A nanobody against a DUF4312 family protein from Erysipelotrichaceae

Target sequence: MEDRELLQEKDYEISIQSSGKSREEVYQNLFKQLRNDIHSHIEGYLVEMHVESMRLVHEEIEKFTKKFLFFFLPVEHTRFTATAVFRVRVVEILKERDN

Starting nanobody: DVQLVESGGGLVQPGGSLRLSCAASGRTSSITWIGWFRQAPGKEREFVVAILKYGGTADAVSLEGRFTISRDNAKNTVYLQINSLRPEDTAVYYCASVNLGNGGIISGPETYDYWGQGTLVTVSS

Computed backbone of the complex, before any changes:
């Protein structure tokens, strides 16, 4: 009987989009979303994840004003939205195959 | 539906350059990412590079930056510039689009909803 290697190392390019009230919050949310979602995006069972790069590929800044009901003073709100591409090296257990 | 048509393939010598085109038609407003993949004989389809429609790019680490993607949104066309061609670059090159959301594994073919027919690039030895 020959031994079988069940671990596989793969590189993934993963696009994540997130929003927040500041750039710092958006960058934190991007990484948080990567960690939360990685299991659903890879083919096998995650053993280890190494983030090799995080590159910002799109950013939008929206400014809008809200008025309070009995105050006529506008309050400016800012929403940052960004898309980043993560280069991730993963060690995973191959799913399956059979059985 | 989105239709993607690749063009620009052909026979080139090692060290040469080639520019591939991917023309998109149909519901092009739903496209978020356009990517290039390639498949050499007997091998699995391999990610090359992708571009976000209104943003930046992602590329495969192993290709050493020899592949550059660009876009002309007015023509709904994406270009792949291939420089310093090597015999191992011989493959059918496919254009593909993502139309469901802005994210996911853009290096994975399963992320892409529509595919072109491919254009053959042959690098003579």

The site lies along the target's strands, at Y12 to Q17, R55 to H58 and T83 to R87, with helix residue H41 alongside. In the starting model, the nanobody's CDR3 pairs backbone to backbone with target E13 and S15, its CDR2 does the same with target V57, and its CDR1 residue W33 rests on target S15 and V85. Numbering is sequential along each chain rather than following an antibody scheme, and all changes are in the nanobody. Every structure and every effect on binding described here is computed, not measured.

The first round tests A58E, at a CDR2 alanine that lies against target V85. Predicted affinity is far lower, and no reliable complex emerges. A long, charged side chain probably fits poorly where a methyl group met a hydrophobic surface.

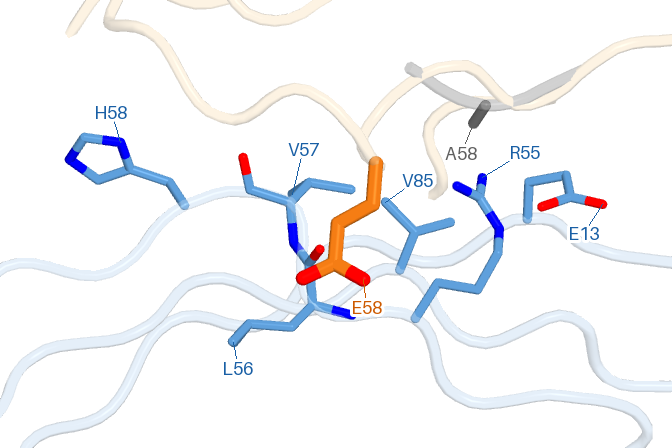
A58E, laid onto the earlier pose, near target E13, V57 and V85, with the old side chain gray, the new one orange and target residues blue. These views use one predicted model apiece and draw its polar contacts as dashes; a bond that most other predictions lack is treated as absent in the text.

G55L replaces a CDR2 glycine that only grazes target V57 and H58. The result is a large predicted loss, with the nanobody's placement uncertain. Such sparse contacts do not explain this, though the loop may need a backbone shape that glycine adopts more easily.

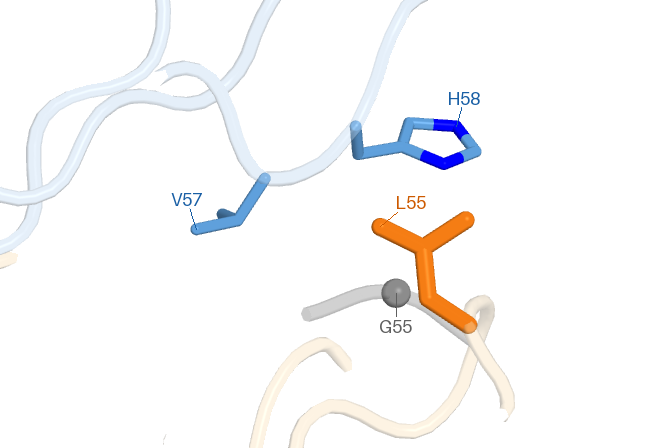
G55L beside target V57 and H58.

Next comes N102I in CDR3. The asparagine packs against target Q17 and hydrogen-bonds to it, while its backbone bonds to target S15. This change is predicted to strengthen binding, and the variant becomes the current lead. Isoleucine gives up the bond to Q17 but keeps the one to S15 and packs on both Q17 and target T83. The wider nonpolar contact seems to outweigh the lost polar one.

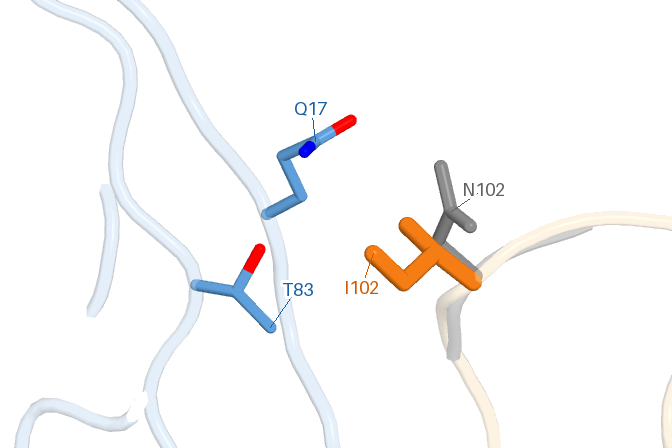
N102I with target Q17 and T83.

G56D/G103M alters two glycines, the first paired with the backbone of target V57 and the second scarcely reaching target S15. The modelled interface deteriorates. M103 packs on target I16 and Q33, but D56 holds no stable contact, the nanobody shifts, and its D59 and V61 release target R87. The lost CDR2 pairing may matter, although either change could be responsible.

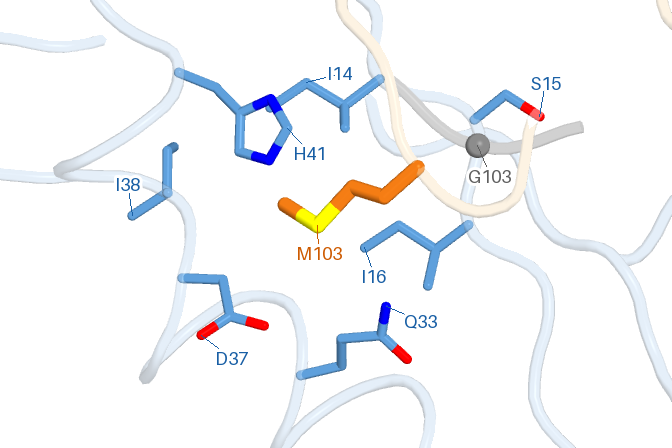
G103M among target I16, Q33, D37 and H41.

In L52S/Y54G, the leucine packs on target V57 and T83, and the tyrosine's backbone bonds to target H58. The variant is predicted to bind worse. Neither smaller residue stays in touch with the target, and nanobody I102 trades its earlier contacts for a backbone pairing with target Q17. Removing nonpolar cover from the sheet is a plausible cause.

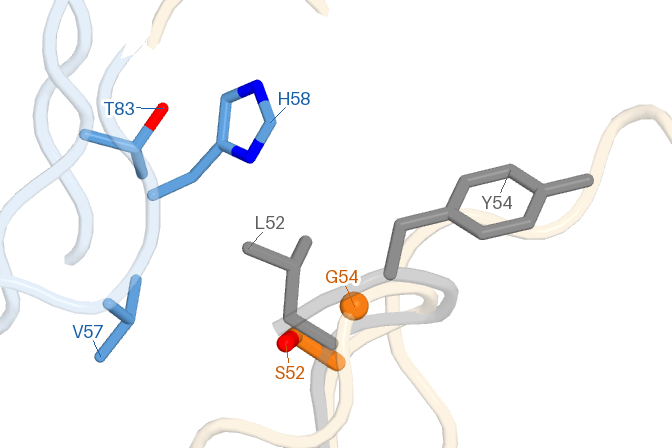
L52S/Y54G with target V57, H58 and T83.

W33Y/G56V changes the tryptophan that bonds to target S15 and packs on S15 and V85, along with the glycine paired with target V57. Predicted affinity is about the same, and the current lead stays. Y33 has no lasting contact, while V56 and nanobody Y54 pack on V57. The new packing may offset what is lost.

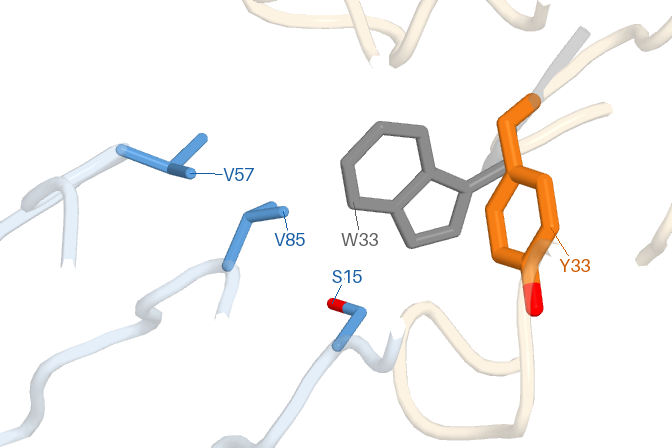
W33Y with target S15, V57 and V85.

The following round tries I105Y, at a CDR3 isoleucine resting on target Y12 and H41. This is predicted to weaken binding. Tyrosine keeps the Y12 contact and adds hydrogen bonds to target K10 and E43, but no longer packs on H41. A compact hydrophobic fit between strand and helix appears to be worth more than these polar bonds.

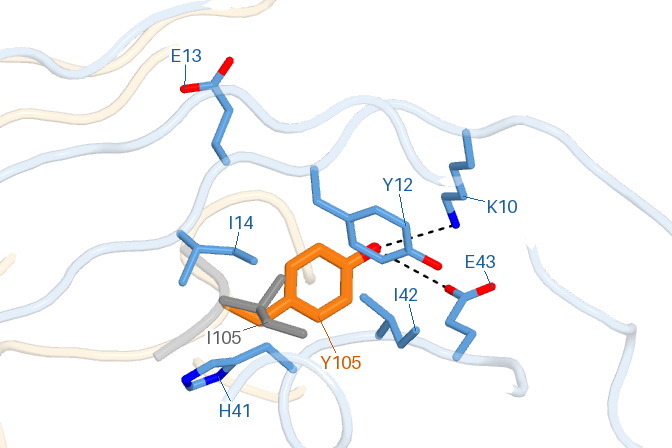
I105Y with target K10, Y12, H41 and E43.

G56N/T57P changes neighbors whose backbones bond to target V57 and R55, respectively. Predicted affinity is much lower, and the model settles on no dependable arrangement. Proline restricts the backbone and asparagine adds polar bulk, so either might disturb the CDR2 pairing.

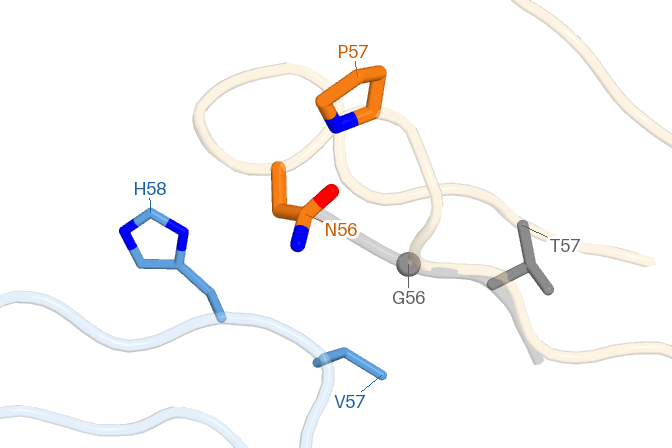
G56N/T57P, laid onto the earlier pose, beside target V57 and H58.

D59Q removes the charge from a residue whose backbone bonds to target R87. Predicted binding is essentially unchanged, and the change is not kept. Glutamine makes the same backbone bond, which suggests that the acidic side chain contributes little in the current lead.

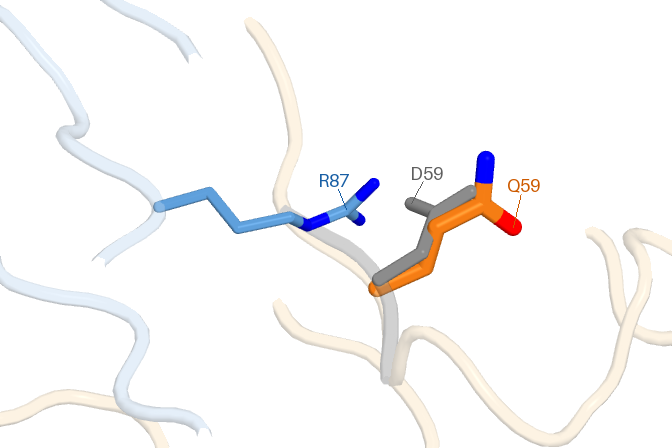
D59Q beside target R87.

I105T/S107G involves two CDR3 residues. The isoleucine packs on target Y12 and H41, and the serine holds target E13 through both backbone and side chain. The predicted loss is large, and no binding mode can be trusted. Threonine offers less hydrophobic surface, and glycine lacks the hydroxyl and loosens the backbone; both may contribute.

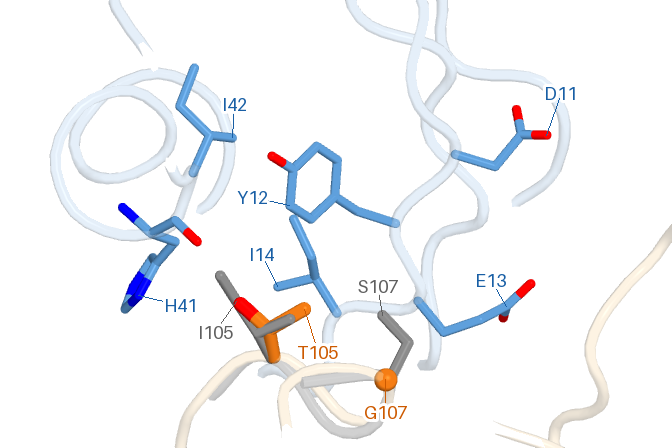
I105T/S107G, laid onto the earlier pose, with target Y12, E13, I14 and H41.

G56M changes only the glycine paired with target V57. The variant is predicted to bind worse. Methionine packs on target R55, V57 and V85, but the backbone pairing disappears. In this case, extra side-chain contact apparently fails to make up for those hydrogen bonds.

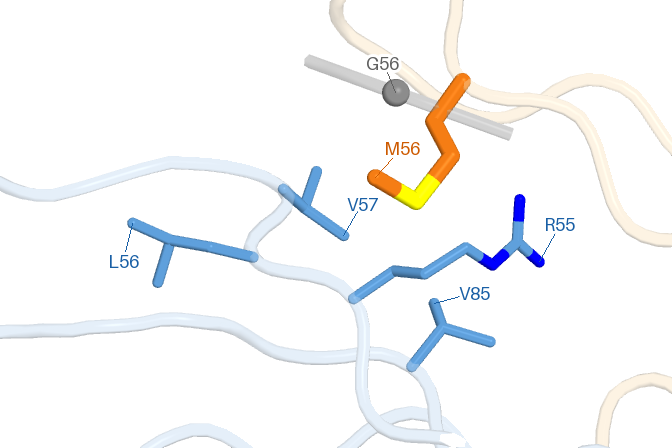
G56M with target R55, V57 and V85.

G103S adds a hydroxyl-bearing side chain where glycine makes only glancing contact with target S15. The modelled interface improves, and this variant, which also carries N102I, becomes the current lead. Serine hydrogen-bonds to the backbone of target Q17, probably extending the hold of CDR3 along the strand with little added bulk.

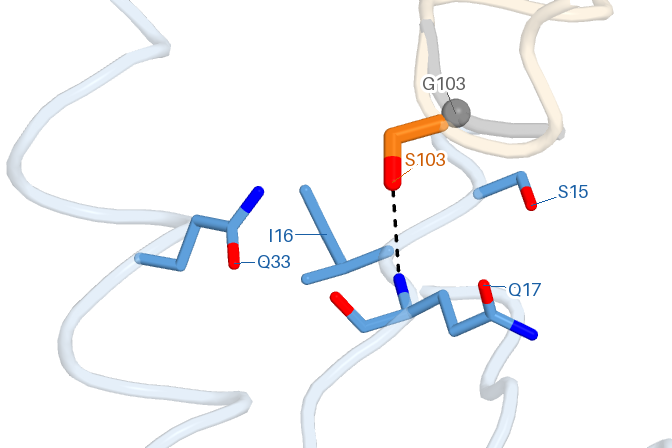
G103S with target S15, I16, Q17 and Q33.

In L52V/I106F, the leucine touches target T83, while the isoleucine pairs with the backbone of target E13 and packs on E13, S15 and V85. Binding is predicted to weaken sharply, leaving no credible docked structure. Both replacements are hydrophobic, so shape is the likely problem: the ring may crowd the paired strands, or valine may be too short.

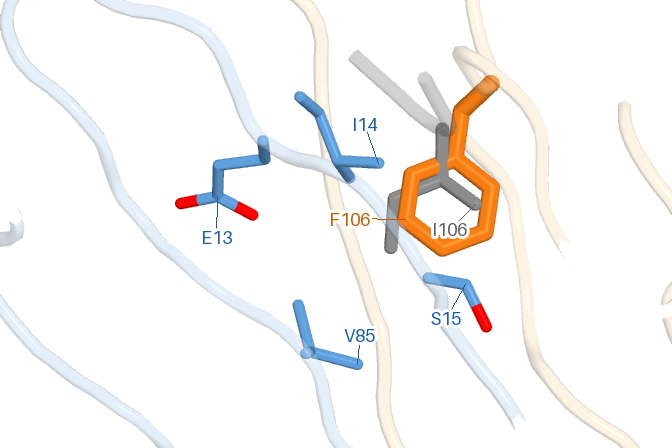
I106F with target E13, S15 and V85.

Y54L/S103T changes the tyrosine whose backbone bonds to target H58 and the serine bonded to the backbone of target Q17. Predicted affinity holds roughly level, so the current lead is retained. T103 preserves the Q17 bond and packs on target I16, consistent with the hydroxyl being the useful feature. L54 hardly reaches H58, but nanobody L52 now packs there, and nanobody D59 forms a salt bridge with target R55.

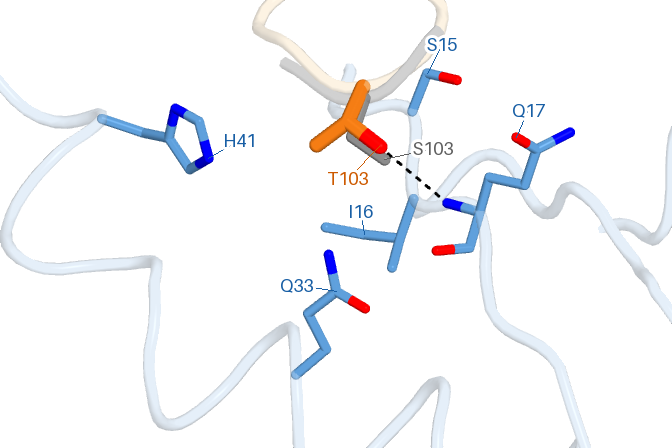
S103T with target I16, Q17, Q33 and H41.

G56N/A58N places asparagines at the glycine paired with target V57 and the alanine against target V85. The modelled interface deteriorates severely. The nanobody moves, neither asparagine keeps a contact, and nanobody W33 loses target S15, despite new contacts nearby. As with A58E, a larger polar group may not suit the V85 surface, but G56N also featured in an earlier large loss.

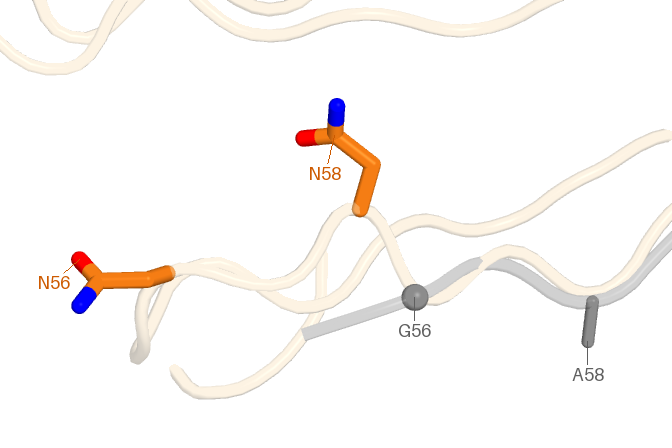
G56N/A58N, with the old nanobody laid onto the new pose and no target residue close enough to draw.

I31N/G56S combines a CDR1 position that has no consistent target contact with the glycine paired to target V57. The outcome is a predicted gain, and both changes enter the current lead. S56 keeps the V57 pairing, packs on and bonds to target H58, and bonds to the backbone of target E59. N31 only brushes target Q17 and T83. Elsewhere in the nanobody, S103 gains a bond to target D37 and I102 pairs with Q17, while Y54 and T57 lose their backbone bonds. Serine seems small enough to preserve a pairing that bulkier residues gave up, though its effect is not separated from that of I31N.

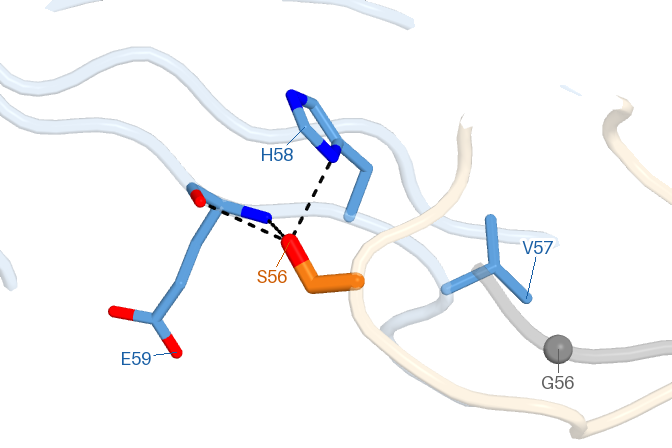
G56S, with the old nanobody laid onto the new pose, beside target V57, H58 and E59.

L52N/T57P replaces the leucine on target V57 and T83 and a threonine that lightly touches target L56 and V57. Predicted affinity is lower. The backbone of P57 bonds to target R55, but N52 makes only marginal contact with V57, and nanobody S56 loses its backbone bond to target H58. Weaker hydrophobic packing is again a possible reason, with proline as a confounding change.

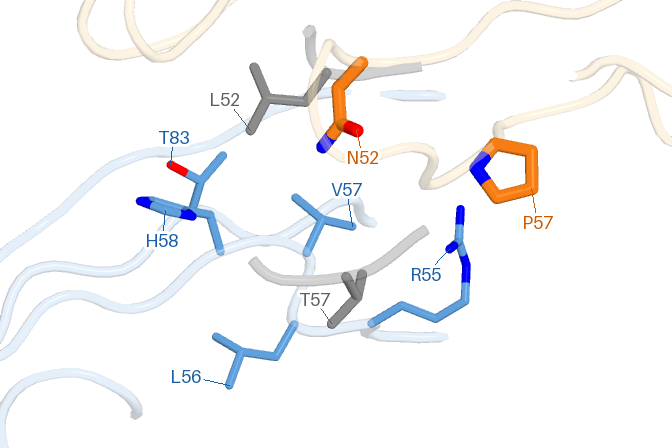
L52N/T57P with target R55, V57, H58 and T83.

G104T puts a branched side chain on the CDR3 glycine that pairs with the backbone of target S15. The variant is predicted to bind far worse. The pairing survives, but nanobody I105 loses its packing on target I14, and several CDR2 and framework contacts rearrange. There may be too little room for a side chain here, although the contacts alone do not account for so large an effect.

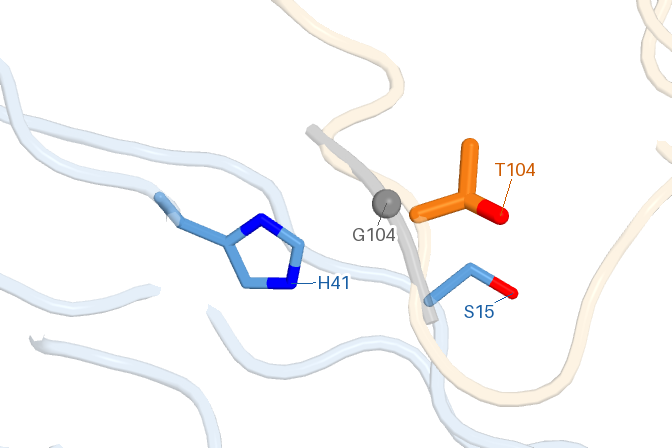
G104T with target S15 and H41.

W33S/G104Q changes the same glycine together with the tryptophan that bonds to target S15 and covers S15, V57 and V85. A large predicted loss follows. Q104 still pairs with S15, but S33 is out of steady contact, the nanobody shifts, and its S103 stops packing on target D37. Crowding at position 104 would agree with G104T, and removing the aromatic ring may add to the cost.

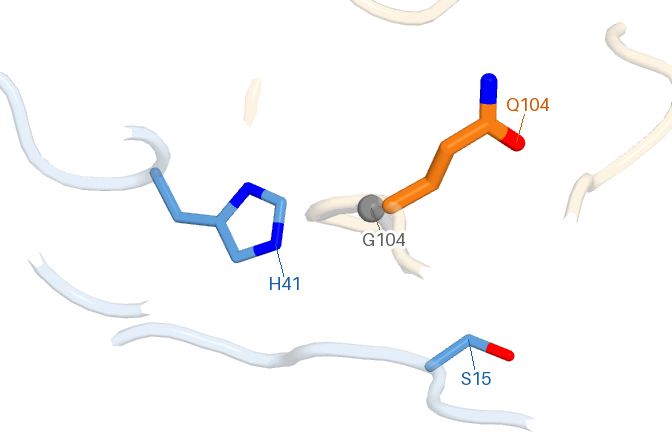
G104Q with target S15 and H41.

The best design overall is I31N/G56S/N102I/G103S. Its predicted affinity is much higher than that of the starting nanobody, and its modelled interface is of moderate confidence.

Final nanobody: DVQLVESGGGLVQPGGSLRLSCAASGRTSSNTWIGWFRQAPGKEREFVVAILKYGSTADAVSLEGRFTISRDNAKNTVYLQINSLRPEDTAVYYCASVNLGISGIISGPETYDYWGQGTLVTVSS

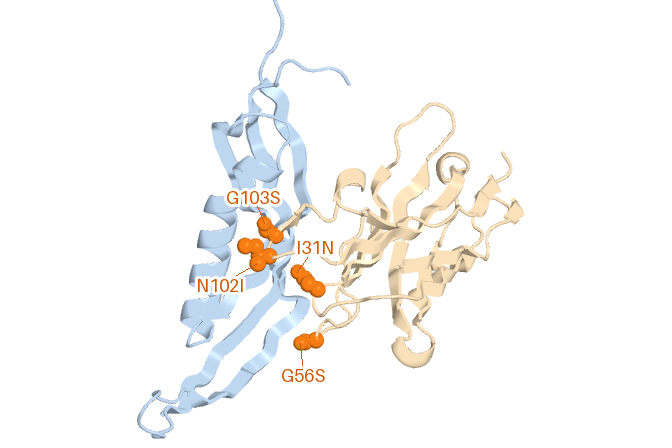
The final complex, with the target pale blue, the nanobody pale orange and side chains that differ from the start shown as orange spheres.

The predictions favor a binder that pairs its backbone with the target's strands in two places: nanobody positions 102, 104 and 106 with target Q17, S15 and E13, and position 56 with target V57. In CDR3, they favor isoleucine at 102, a small hydroxyl residue at 103, which in the final model bonds to target D37 and H41, and glycine at 104. I105 suits the surface formed by target Y12, I14 and H41, while I106 and S107, varied only alongside other changes, hold target E13. Around CDR2, the favored design has a serine at 56 reaching target H58 and E59, with L52 and W33 covering target V57, T83 and V85, although tyrosine at 33 is tolerated in one combination.

Positions 54 and 59 appear more permissive. The predictions argue against replacing glycine at 55 or 104 with bulky or branched residues, against larger polar groups at 58, and against methionine at 56 or tyrosine at 105. Every combination that shortens L52, or puts aspartate or asparagine at 56 or proline at 57, is also predicted to bind worse. Added contacts are generally disfavored when they cost backbone pairing or close hydrophobic packing.